Side-chain replacements in a minibinder for a bS18 acetyltransferase

The starting design is a 66-residue minibinder that presents three strands and their adjoining loops to its target, the [ribosomal protein bS18]-alanine N-acetyltransferase of an unclassified Lachnospiraceae bacterium. All structures and binding effects described here are computed, not measured.

Target sequence: MIIRAMEMRDIEAVVILEAENFSEPWSANSFIEEIRKETSLYIVAYEGETLVGICGLVTSFDEGEVLNVSVAKEYRKQGIAYQMLQHLLNEGESKGIKHFTLEVREGNVPARTLYEKLGFVCEGIRPNFYRNPAENAAIYWLHKD

Starting design: MIRLKLRIKYLEKGEIEYISIEKDLEGDEDSEEFKEAKKKMLEYAEEIAKIKDVLEVEITVTKKRF

Predicted complex (target, then binder):
């Protein structure tokens, strides 16, 4: 498995993965805009020539927000998300990020378990944050040092 | 959805401190709701700069999934 920074050449595959995993996928232009920013870091995971996962980090000073965590359905439960997120967090730390945050559907037990294994702690709830269906968001933080 | 975030980096008693304010908005950057929220954040940052030793101010916009 190869984990590396997302590049323009990945966007077509990324959009396909988005459409397979989400009812309201990000557009190609949205990903293009994000990977051009110096304050963001997006990564891709490949098995051979197959895109199997993505995730991103958007930063402000010493703080980073983890976004767009997604694994191809056929490749789930193989530790891909854990490996990608570990890579992303390590890259963020090397850039001076001390505090990582994310939001996840309150009922998404597999994702919450994954984040807790990475050292994230649930610190709050945003009521009715998600739609289709309506659901609270659990707010997670990972504080380094 | 978009997340509008203001972060203010300032010096307090020899230490770096931060103020963070965020607002989640349904529209996009062209909406009146966004423009008003951004205006209020900039006004707040100006007021903080009068009373704190502000080193840097950053406003970010992040696309968020509902």
């Amino acid at each position: 498995m190869i984990i590396r920074a997302m590049e323009m050449r990945d966007i077509e595959a990324v959009v396909i993965l988005e459409a397979e995993n989400f009812s309201e996928p990000w557009s190609a232009n949205s990903f293009i805009e994000e990977i051009r920013k110096e304050t963001s870091l997006y990564i891709v995971a490949y098995e051979g020539e197959t895109l199997v996962g993505i995730c991103g980090l958007v930063t402000s000073f010493d703080e980073g927000e983890v976004l767009n965590v997604s694994v191809a359905k056929e490749y789930r439960k193989q530790g891909i998300a854990y490996q990608m997120l570990q890579h992303l967090l390590n890259e963020g730390e090397s850039k001076g990020i001390k505090h990582f945050t994310l939001e996840v559907r309150e009922g998404n037990v597999p994702a919450r378990t994954l984040y807790e294994k990475l050292g994230f702690v649930c610190e709050g709830i945003r009521p009715n944050f998600y739609r289709n269906p309506a659901e609270n968001a659990a707010i997670y933080w990972l504080h380094k040092d | 959805m978009i997340r509008l975030k203001l972060r203010i980096k300032y010096l307090e008693k020899g230490e770096i401190e931060y103020i963070s304010i965020e607002k989640d908005l349904e529209g996009d950057e062209d909406s009146e709701e966004f423009k008003e929220a951004k205006k209020k954040m900039l006004e707040y940052a100006e007021e903080i700069a009068k009373i704190k030793d502000v080193l840097e101010v950053e406003i970010t916009v992040t696309k968020k999934r509902f």

The binder's first strand offers Arg3, Lys5 and Arg7 to an acidic stretch of the target made of Asp62, Glu63, Glu65 and Glu103. Side chains from all three strands gather around the target's Phe61, while the binder's tail reaches the target's Glu18, Phe22 and Trp26. Each candidate is built on the template, meaning the best design so far, and compared with it. Replacements are always in the binder.

Is leucine in place of Arg3, together with tyrosine in place of Arg65, an upgrade? Arg3 forms salt bridges with the target's Glu65 and Glu103, near its like-charged Arg126. Arg65 pairs with the target's Glu18 and rests against its Phe22.

Prediction: No, a large downgrade. The candidate has no reliable modelled placement on the target. Losing positive charges that face glutamates is a plausible cause, but the two replacements cannot be judged separately here.

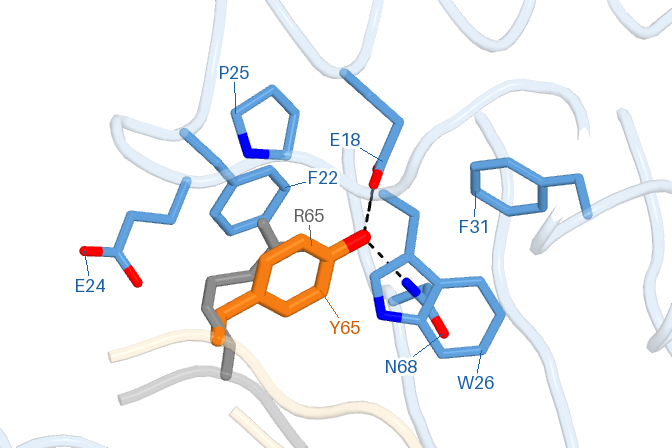
Tyrosine in place of Arg65 near the target's Glu18, Phe22 and Trp26, with the old side chain gray, the new one orange and target residues blue. Each close-up shows one of several predicted models, with close polar atoms joined by dashes; the text goes by what most predictions agree on, which may be fewer bonds.

Can aspartate in place of Glu56 be regarded as beneficial for engaging the target? Glu56, on the third strand, lies against the target's Phe61.

Prediction: Yes, it is beneficial, and Asp56 enters the template. It touches the same ring with the same charge. A shorter, less flexible side chain may settle more easily there, though the contacts do not explain the gain.

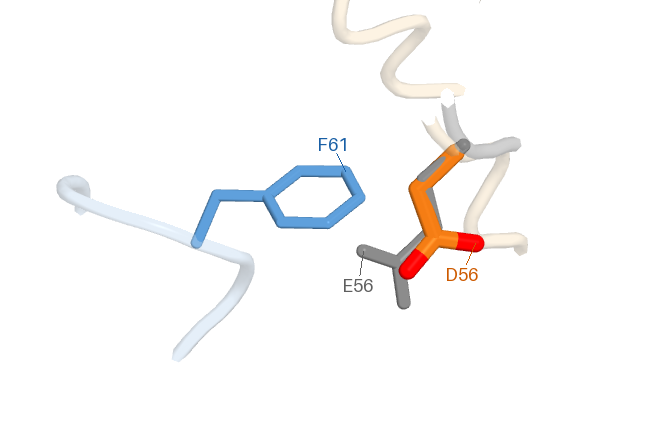
Aspartate in place of Glu56, beside the target's Phe61.

Does tyrosine in place of Arg65, with tryptophan in place of Phe66, compromise binding? In this template Arg65 meets the target's Glu18 and Phe22 and hydrogen-bonds to its Glu24 backbone. Phe66 leans on the target's Tyr130.

Prediction: Yes, it compromises binding, and the template stands. Tyr65 hydrogen-bonds to the target's Glu18, touches Phe22 and Trp26, and reaches Asn68 through a backbone hydrogen bond, while Trp66 stays on Tyr130. The binder's Thr60 gains the target's Thr39, but its Lys64 leaves the target's Leu67. Two enlarged rings may shift the tail unfavorably, although neither can be blamed alone.

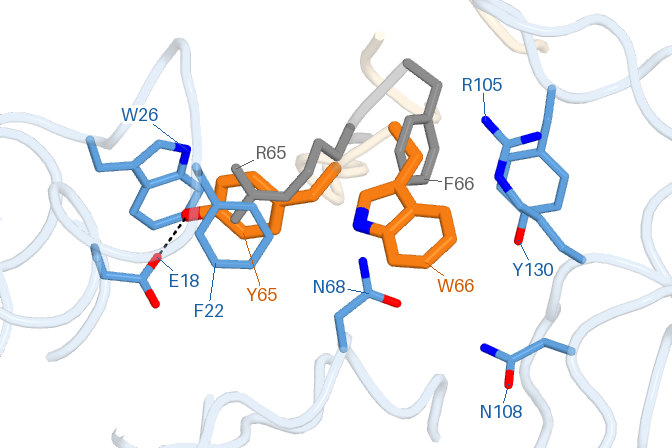
Tyrosine in place of Arg65 and tryptophan in place of Phe66, with the target's Glu18, Phe22, Trp26, Asn68 and Tyr130.

Is alanine in place of Glu58, with isoleucine in place of Thr62, expected to enhance or reduce affinity? Both sit on the third strand. Glu58 lies against the target's Ser60 and Phe61, hydrogen-bonding to the serine and to the Phe61 backbone. Thr62 touches the target's Leu67.

Prediction: It is expected to enhance affinity, and both replacements join the template. Ala58 keeps only the Phe61 contact, while Ile62 touches the target's Glu65 as well as Leu67. Isoleucine suits strands and offers the leucine more nonpolar surface, and alanine removes a charge from an already acidic area. Either effect could outweigh the lost hydrogen bonds.

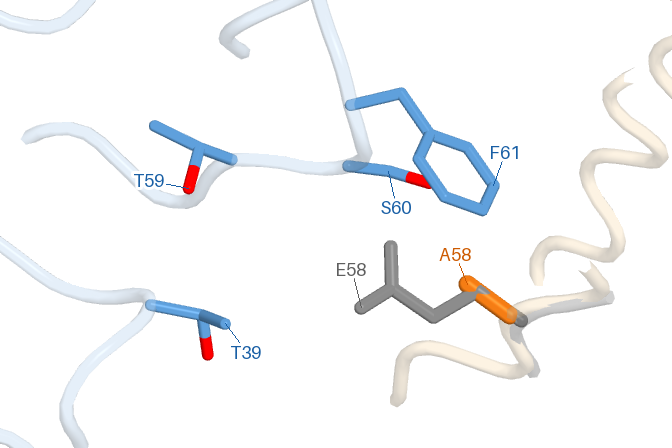
Alanine in place of Glu58, near the target's Ser60 and Phe61.

Is the candidate with lysine in place of Tyr18 a poorer binder than the template? Tyr18, on the second strand, lies across the target's Phe61 and Asp62.

Prediction: Yes, a far poorer binder, so Tyr18 stays. Lys18 forms a salt bridge with the target's Asp62 but gives up Phe61. The binder's Lys5 loses its bridge to the target's Glu63, and Arg7 loses Ser60, although Ile62 picks up the target's Val58. The ring probably seats this part of the sheet in a way that an extra charge pair cannot.

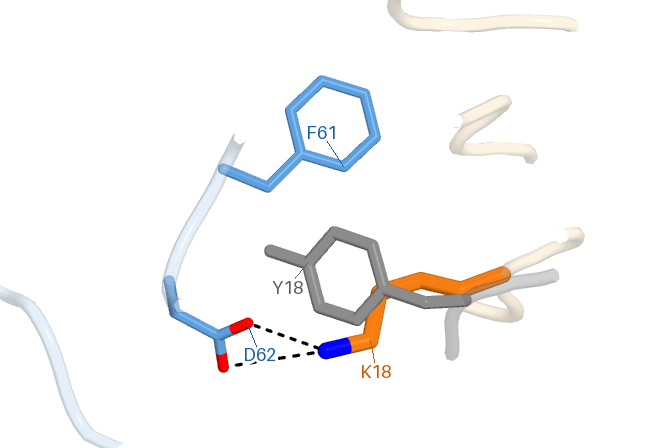
Lysine in place of Tyr18, with the target's Phe61 and Asp62.

Is proline in place of Arg3, with methionine in place of Arg7, an upgrade? Arg3 bridges to the target's Glu65 and Glu103. Arg7 bridges to its Asp62 and Glu63, hydrogen-bonds to its Ser60 backbone and lies along Ser60, Phe61 and Glu63.

Prediction: No, a severe downgrade, with no dependable bound arrangement. Both replacements remove charge facing the acidic stretch, and proline also lacks the backbone NH used in strand pairing. Their separate shares in the loss are unknown.

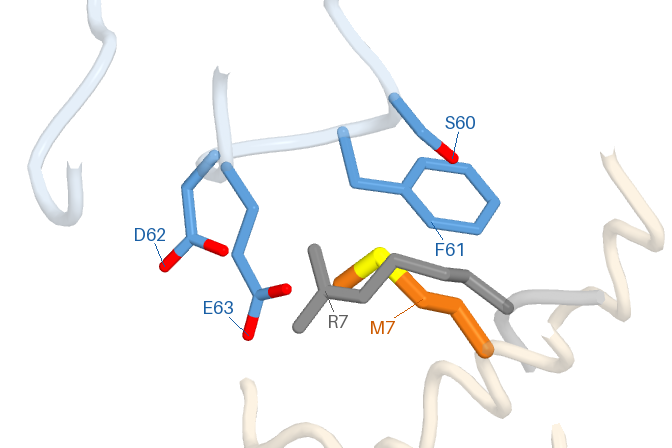
Methionine in place of Arg7, by the target's Ser60, Phe61, Asp62 and Glu63.

Can isoleucine in place of Val57 be regarded as beneficial for engagement? This third-strand valine only grazes the target's Phe61.

Prediction: No, it is inconsequential, and Val57 remains. Isoleucine brushes the ring just as lightly, so its extra carbon apparently adds nothing to the interface.

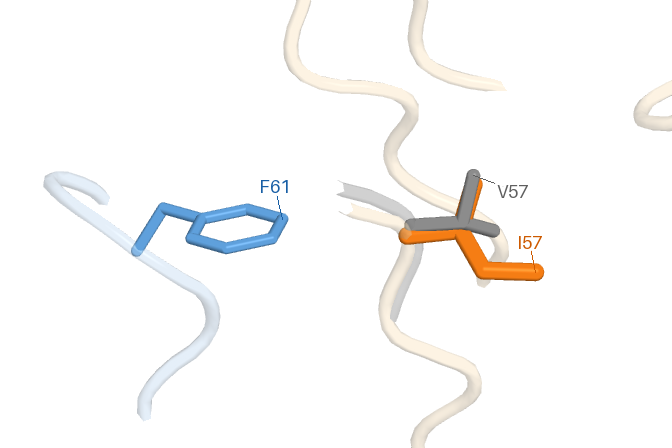
Isoleucine in place of Val57, near the target's Phe61.

Does aspartate in place of Glu26 compromise binding? This loop glutamate forms a salt bridge with the target's Arg131.

Prediction: No, it roughly matches the template, which keeps Glu26. Aspartate makes the same bridge, suggesting that the loop can accommodate either length of acid.

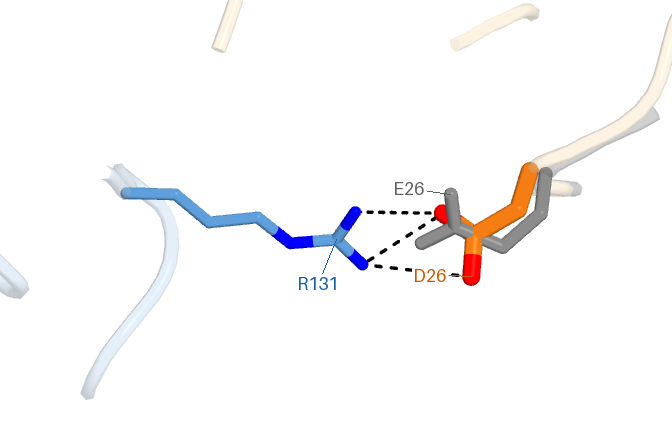
Aspartate in place of Glu26, with the target's Arg131.

Are serines in place of Asp56 and Lys63 expected to enhance or reduce affinity? Asp56 touches the target's Phe61. Lys63, late in the third strand, lies against the target's Trp26, hydrogen-bonds to Ser30 and pairs with Glu33.

Prediction: They are expected to reduce affinity, and neither is kept. The serines still touch Phe61 and Trp26, respectively, but the links to Ser30 and Glu33 vanish. The binder's Arg65 also loses the target's Glu24 backbone, while Arg3 lies closer against the target's Glu65. Lysine's lost reach and charge are a likely cause, though Ser56 may contribute.

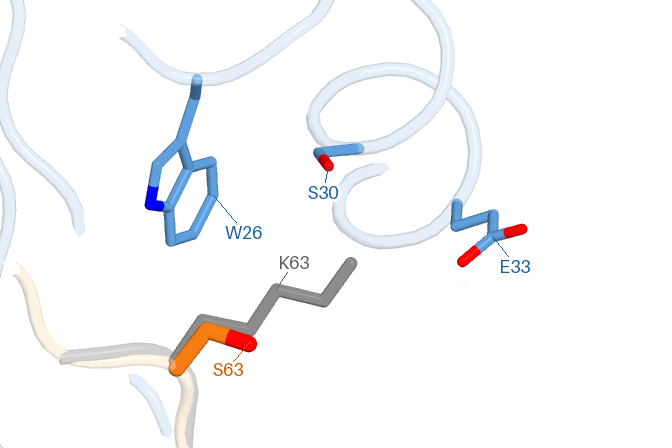
Serine in place of Lys63, with the target's Trp26, Ser30 and Glu33.

Is the candidate with glutamine in place of Arg3 and lysine in place of Arg65 a poorer binder? Arg3 pairs with the target's Glu65 and Glu103, and Arg65 engages its Glu18, Phe22 and Glu24 backbone.

Prediction: Yes, a poorer binder, leaving the template unchanged. Gln3 only skims the target's Glu65 and Arg126. Lys65 keeps Glu18 and Phe22 and adds Trp26, but misses Glu24. The binder's Lys64 leaves the target's Leu67, and its Glu29 nears the target's like-charged Glu33. The missing bridges at position 3 seem the likelier cause, though this pair cannot establish that.

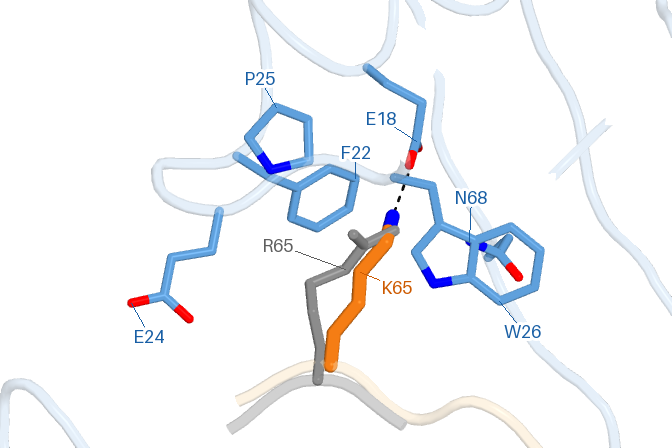
Lysine in place of Arg65, among the target's Glu18, Phe22, Glu24 and Trp26.

Is tryptophan in place of Phe66, on its own, an upgrade? In the current template this terminal residue rests against the target's Arg131.

Prediction: No, more of a sidegrade, and it is not adopted. The larger ring makes the same contact. This hints that Tyr65, or the combination, accounts for the earlier loss involving Trp66, although that template was different.

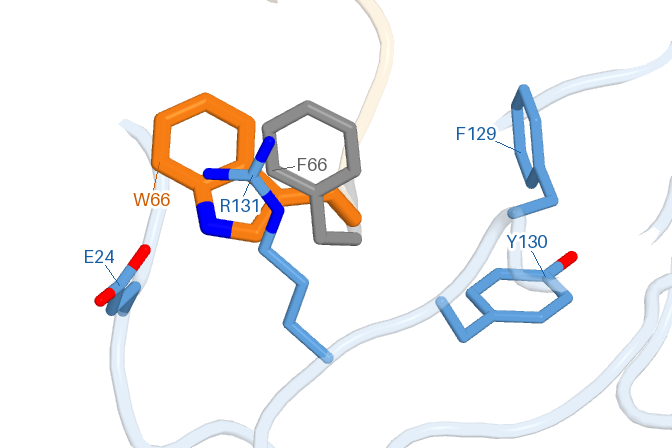
Tryptophan in place of Phe66, near the target's Phe129, Tyr130 and Arg131.

Can tyrosine in place of Arg3 be regarded as beneficial for engagement? Arg3 bridges to the target's Glu65 and Glu103 while sitting close to its positive Arg126.

Prediction: No, it is strongly detrimental, and Arg3 stays. Tyr3 hydrogen-bonds to the target's Arg126 but loses both bridges. The binder's Met1 and Arg65 let go of the target's Phe129 and Glu24, respectively, and its Glu29 approaches the target's Glu33. Pairing with the glutamates appears to matter far more than avoiding Arg126, which fits every candidate that loses Arg3.

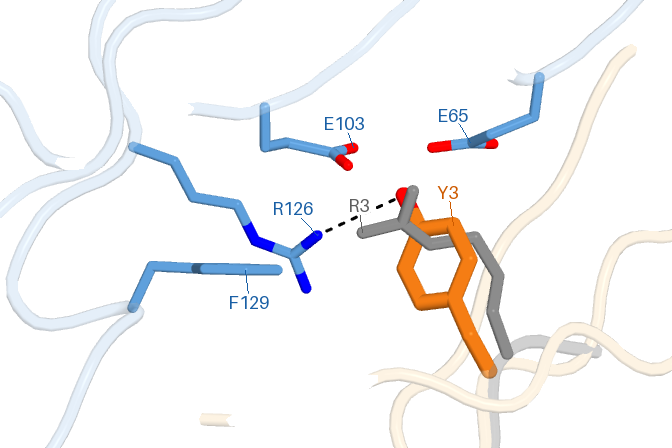
Tyrosine in place of Arg3, with the target's Glu65, Glu103, Arg126 and Phe129.

Does arginine in place of Phe66 compromise binding? The phenylalanine, at the tip of the tail, lies against the target's Arg131.

Prediction: No, it is an improvement, and Arg66 joins the template. It still lies against the target's Arg131, now with a hydrogen bond between their backbones, and also bonds to the target's Phe129 backbone. These bonds, seen with neither aromatic residue, probably secure the tail enough to offset the neighboring positive charges.

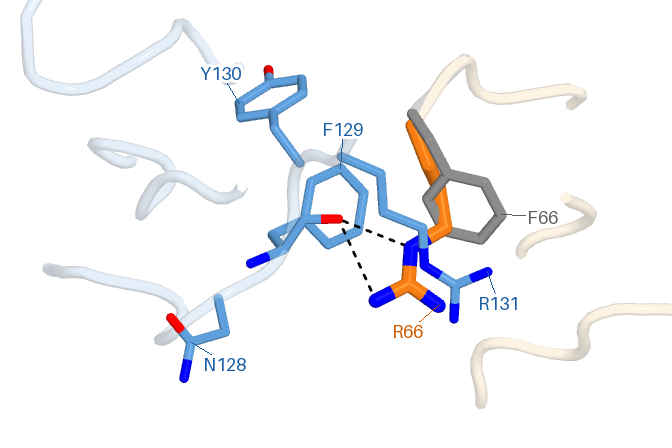
Arginine in place of Phe66, alongside the target's Phe129, Tyr130 and Arg131.

Is phenylalanine in place of Tyr18 expected to enhance or reduce affinity? The tyrosine covers the target's Phe61 and Asp62.

Prediction: It is expected to do neither, and Tyr18 is retained. Phenylalanine preserves both contacts. Taken with the lysine result, this suggests that the ring matters and the hydroxyl is dispensable.

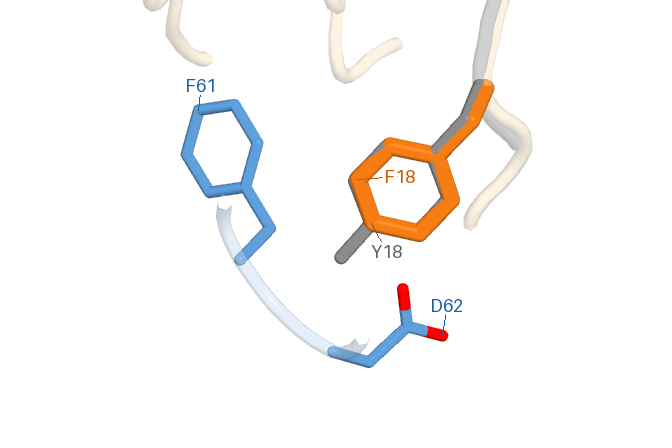
Phenylalanine in place of Tyr18, with the target's Phe61 and Asp62.

Is the candidate with histidine in place of Arg65 a poorer binder? Arg65 pairs with the target's Glu18, touches Phe22 and bonds to the Glu24 backbone.

Prediction: No, an equivalent binder, so Arg65 remains. His65 hydrogen-bonds to the target's Glu18 and nestles against Phe22 and Trp26. A salt bridge thus seems optional here. Tyrosine makes similar contacts in a candidate that fares worse, so those contacts alone guarantee little.

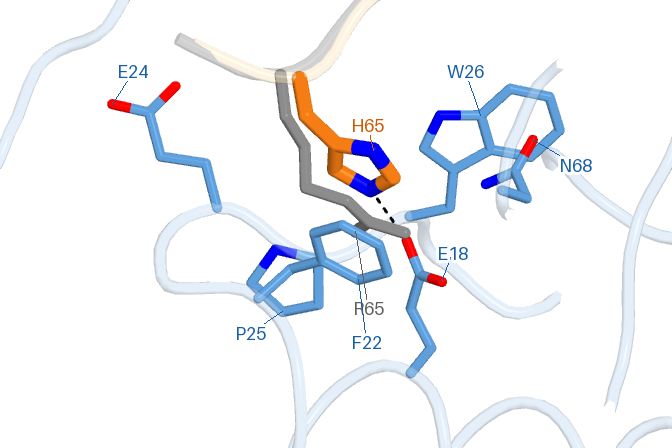
Histidine in place of Arg65, by the target's Glu18, Phe22 and Trp26.

Is lysine in place of Ser20 an upgrade? This second-strand serine has no persistent contact with the target.

Prediction: No, a downgrade, and Ser20 stays. Lys20 bridges to the target's Glu63, and the binder's Ile62 gains the target's Val58, but Arg7 loses the target's Ser60 and Asp62. The new lysine may crowd or repel an arginine that is already well placed.

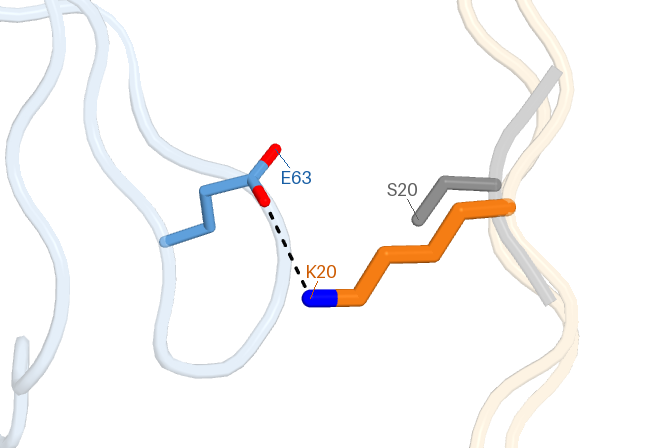
Lysine in place of Ser20, with the target's Glu63.

The best design overall carries Asp56, Ala58, Ile62 and Arg66. Its modelled interface is reliable by the computation's own estimate, and it is predicted to bind far better than the starting design.

Final design: MIRLKLRIKYLEKGEIEYISIEKDLEGDEDSEEFKEAKKKMLEYAEEIAKIKDVLDVAITVIKKRR

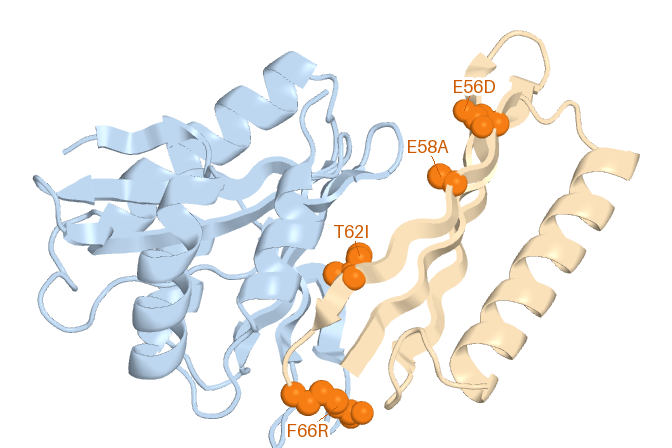
The whole final complex, with the target pale blue, the binder pale orange and side chains that differ from the start as orange spheres.

The predictions favor a binder that meets this target's acidic stretch with well-placed positive side chains. Arg3, facing the target's Glu65 and Glu103, has the clearest support. Lys5, Arg7 and Lys64 also serve that stretch, though none is tested alone. Around the target's Phe61, the predictions favor an aromatic ring at binder position 18 and aspartate over glutamate at 56. Small Ala58 and nonpolar Ile62, the latter against the target's Leu67, are favored as a pair.

Toward the tail, the models support keeping Lys63 by the target's Trp26 and Ser30, arginine or histidine at 65 by its Glu18 and Phe22, and arginine at 66 to grip the backbone of its Phe129 and Arg131. Conservative changes at binder positions 26 and 57 make little predicted difference. The predictions weigh against removing the charge at 3, giving up the ring at 18, and adding lysines at 18 or 20, whose new salt bridges come at the expense of Arg7's existing contacts.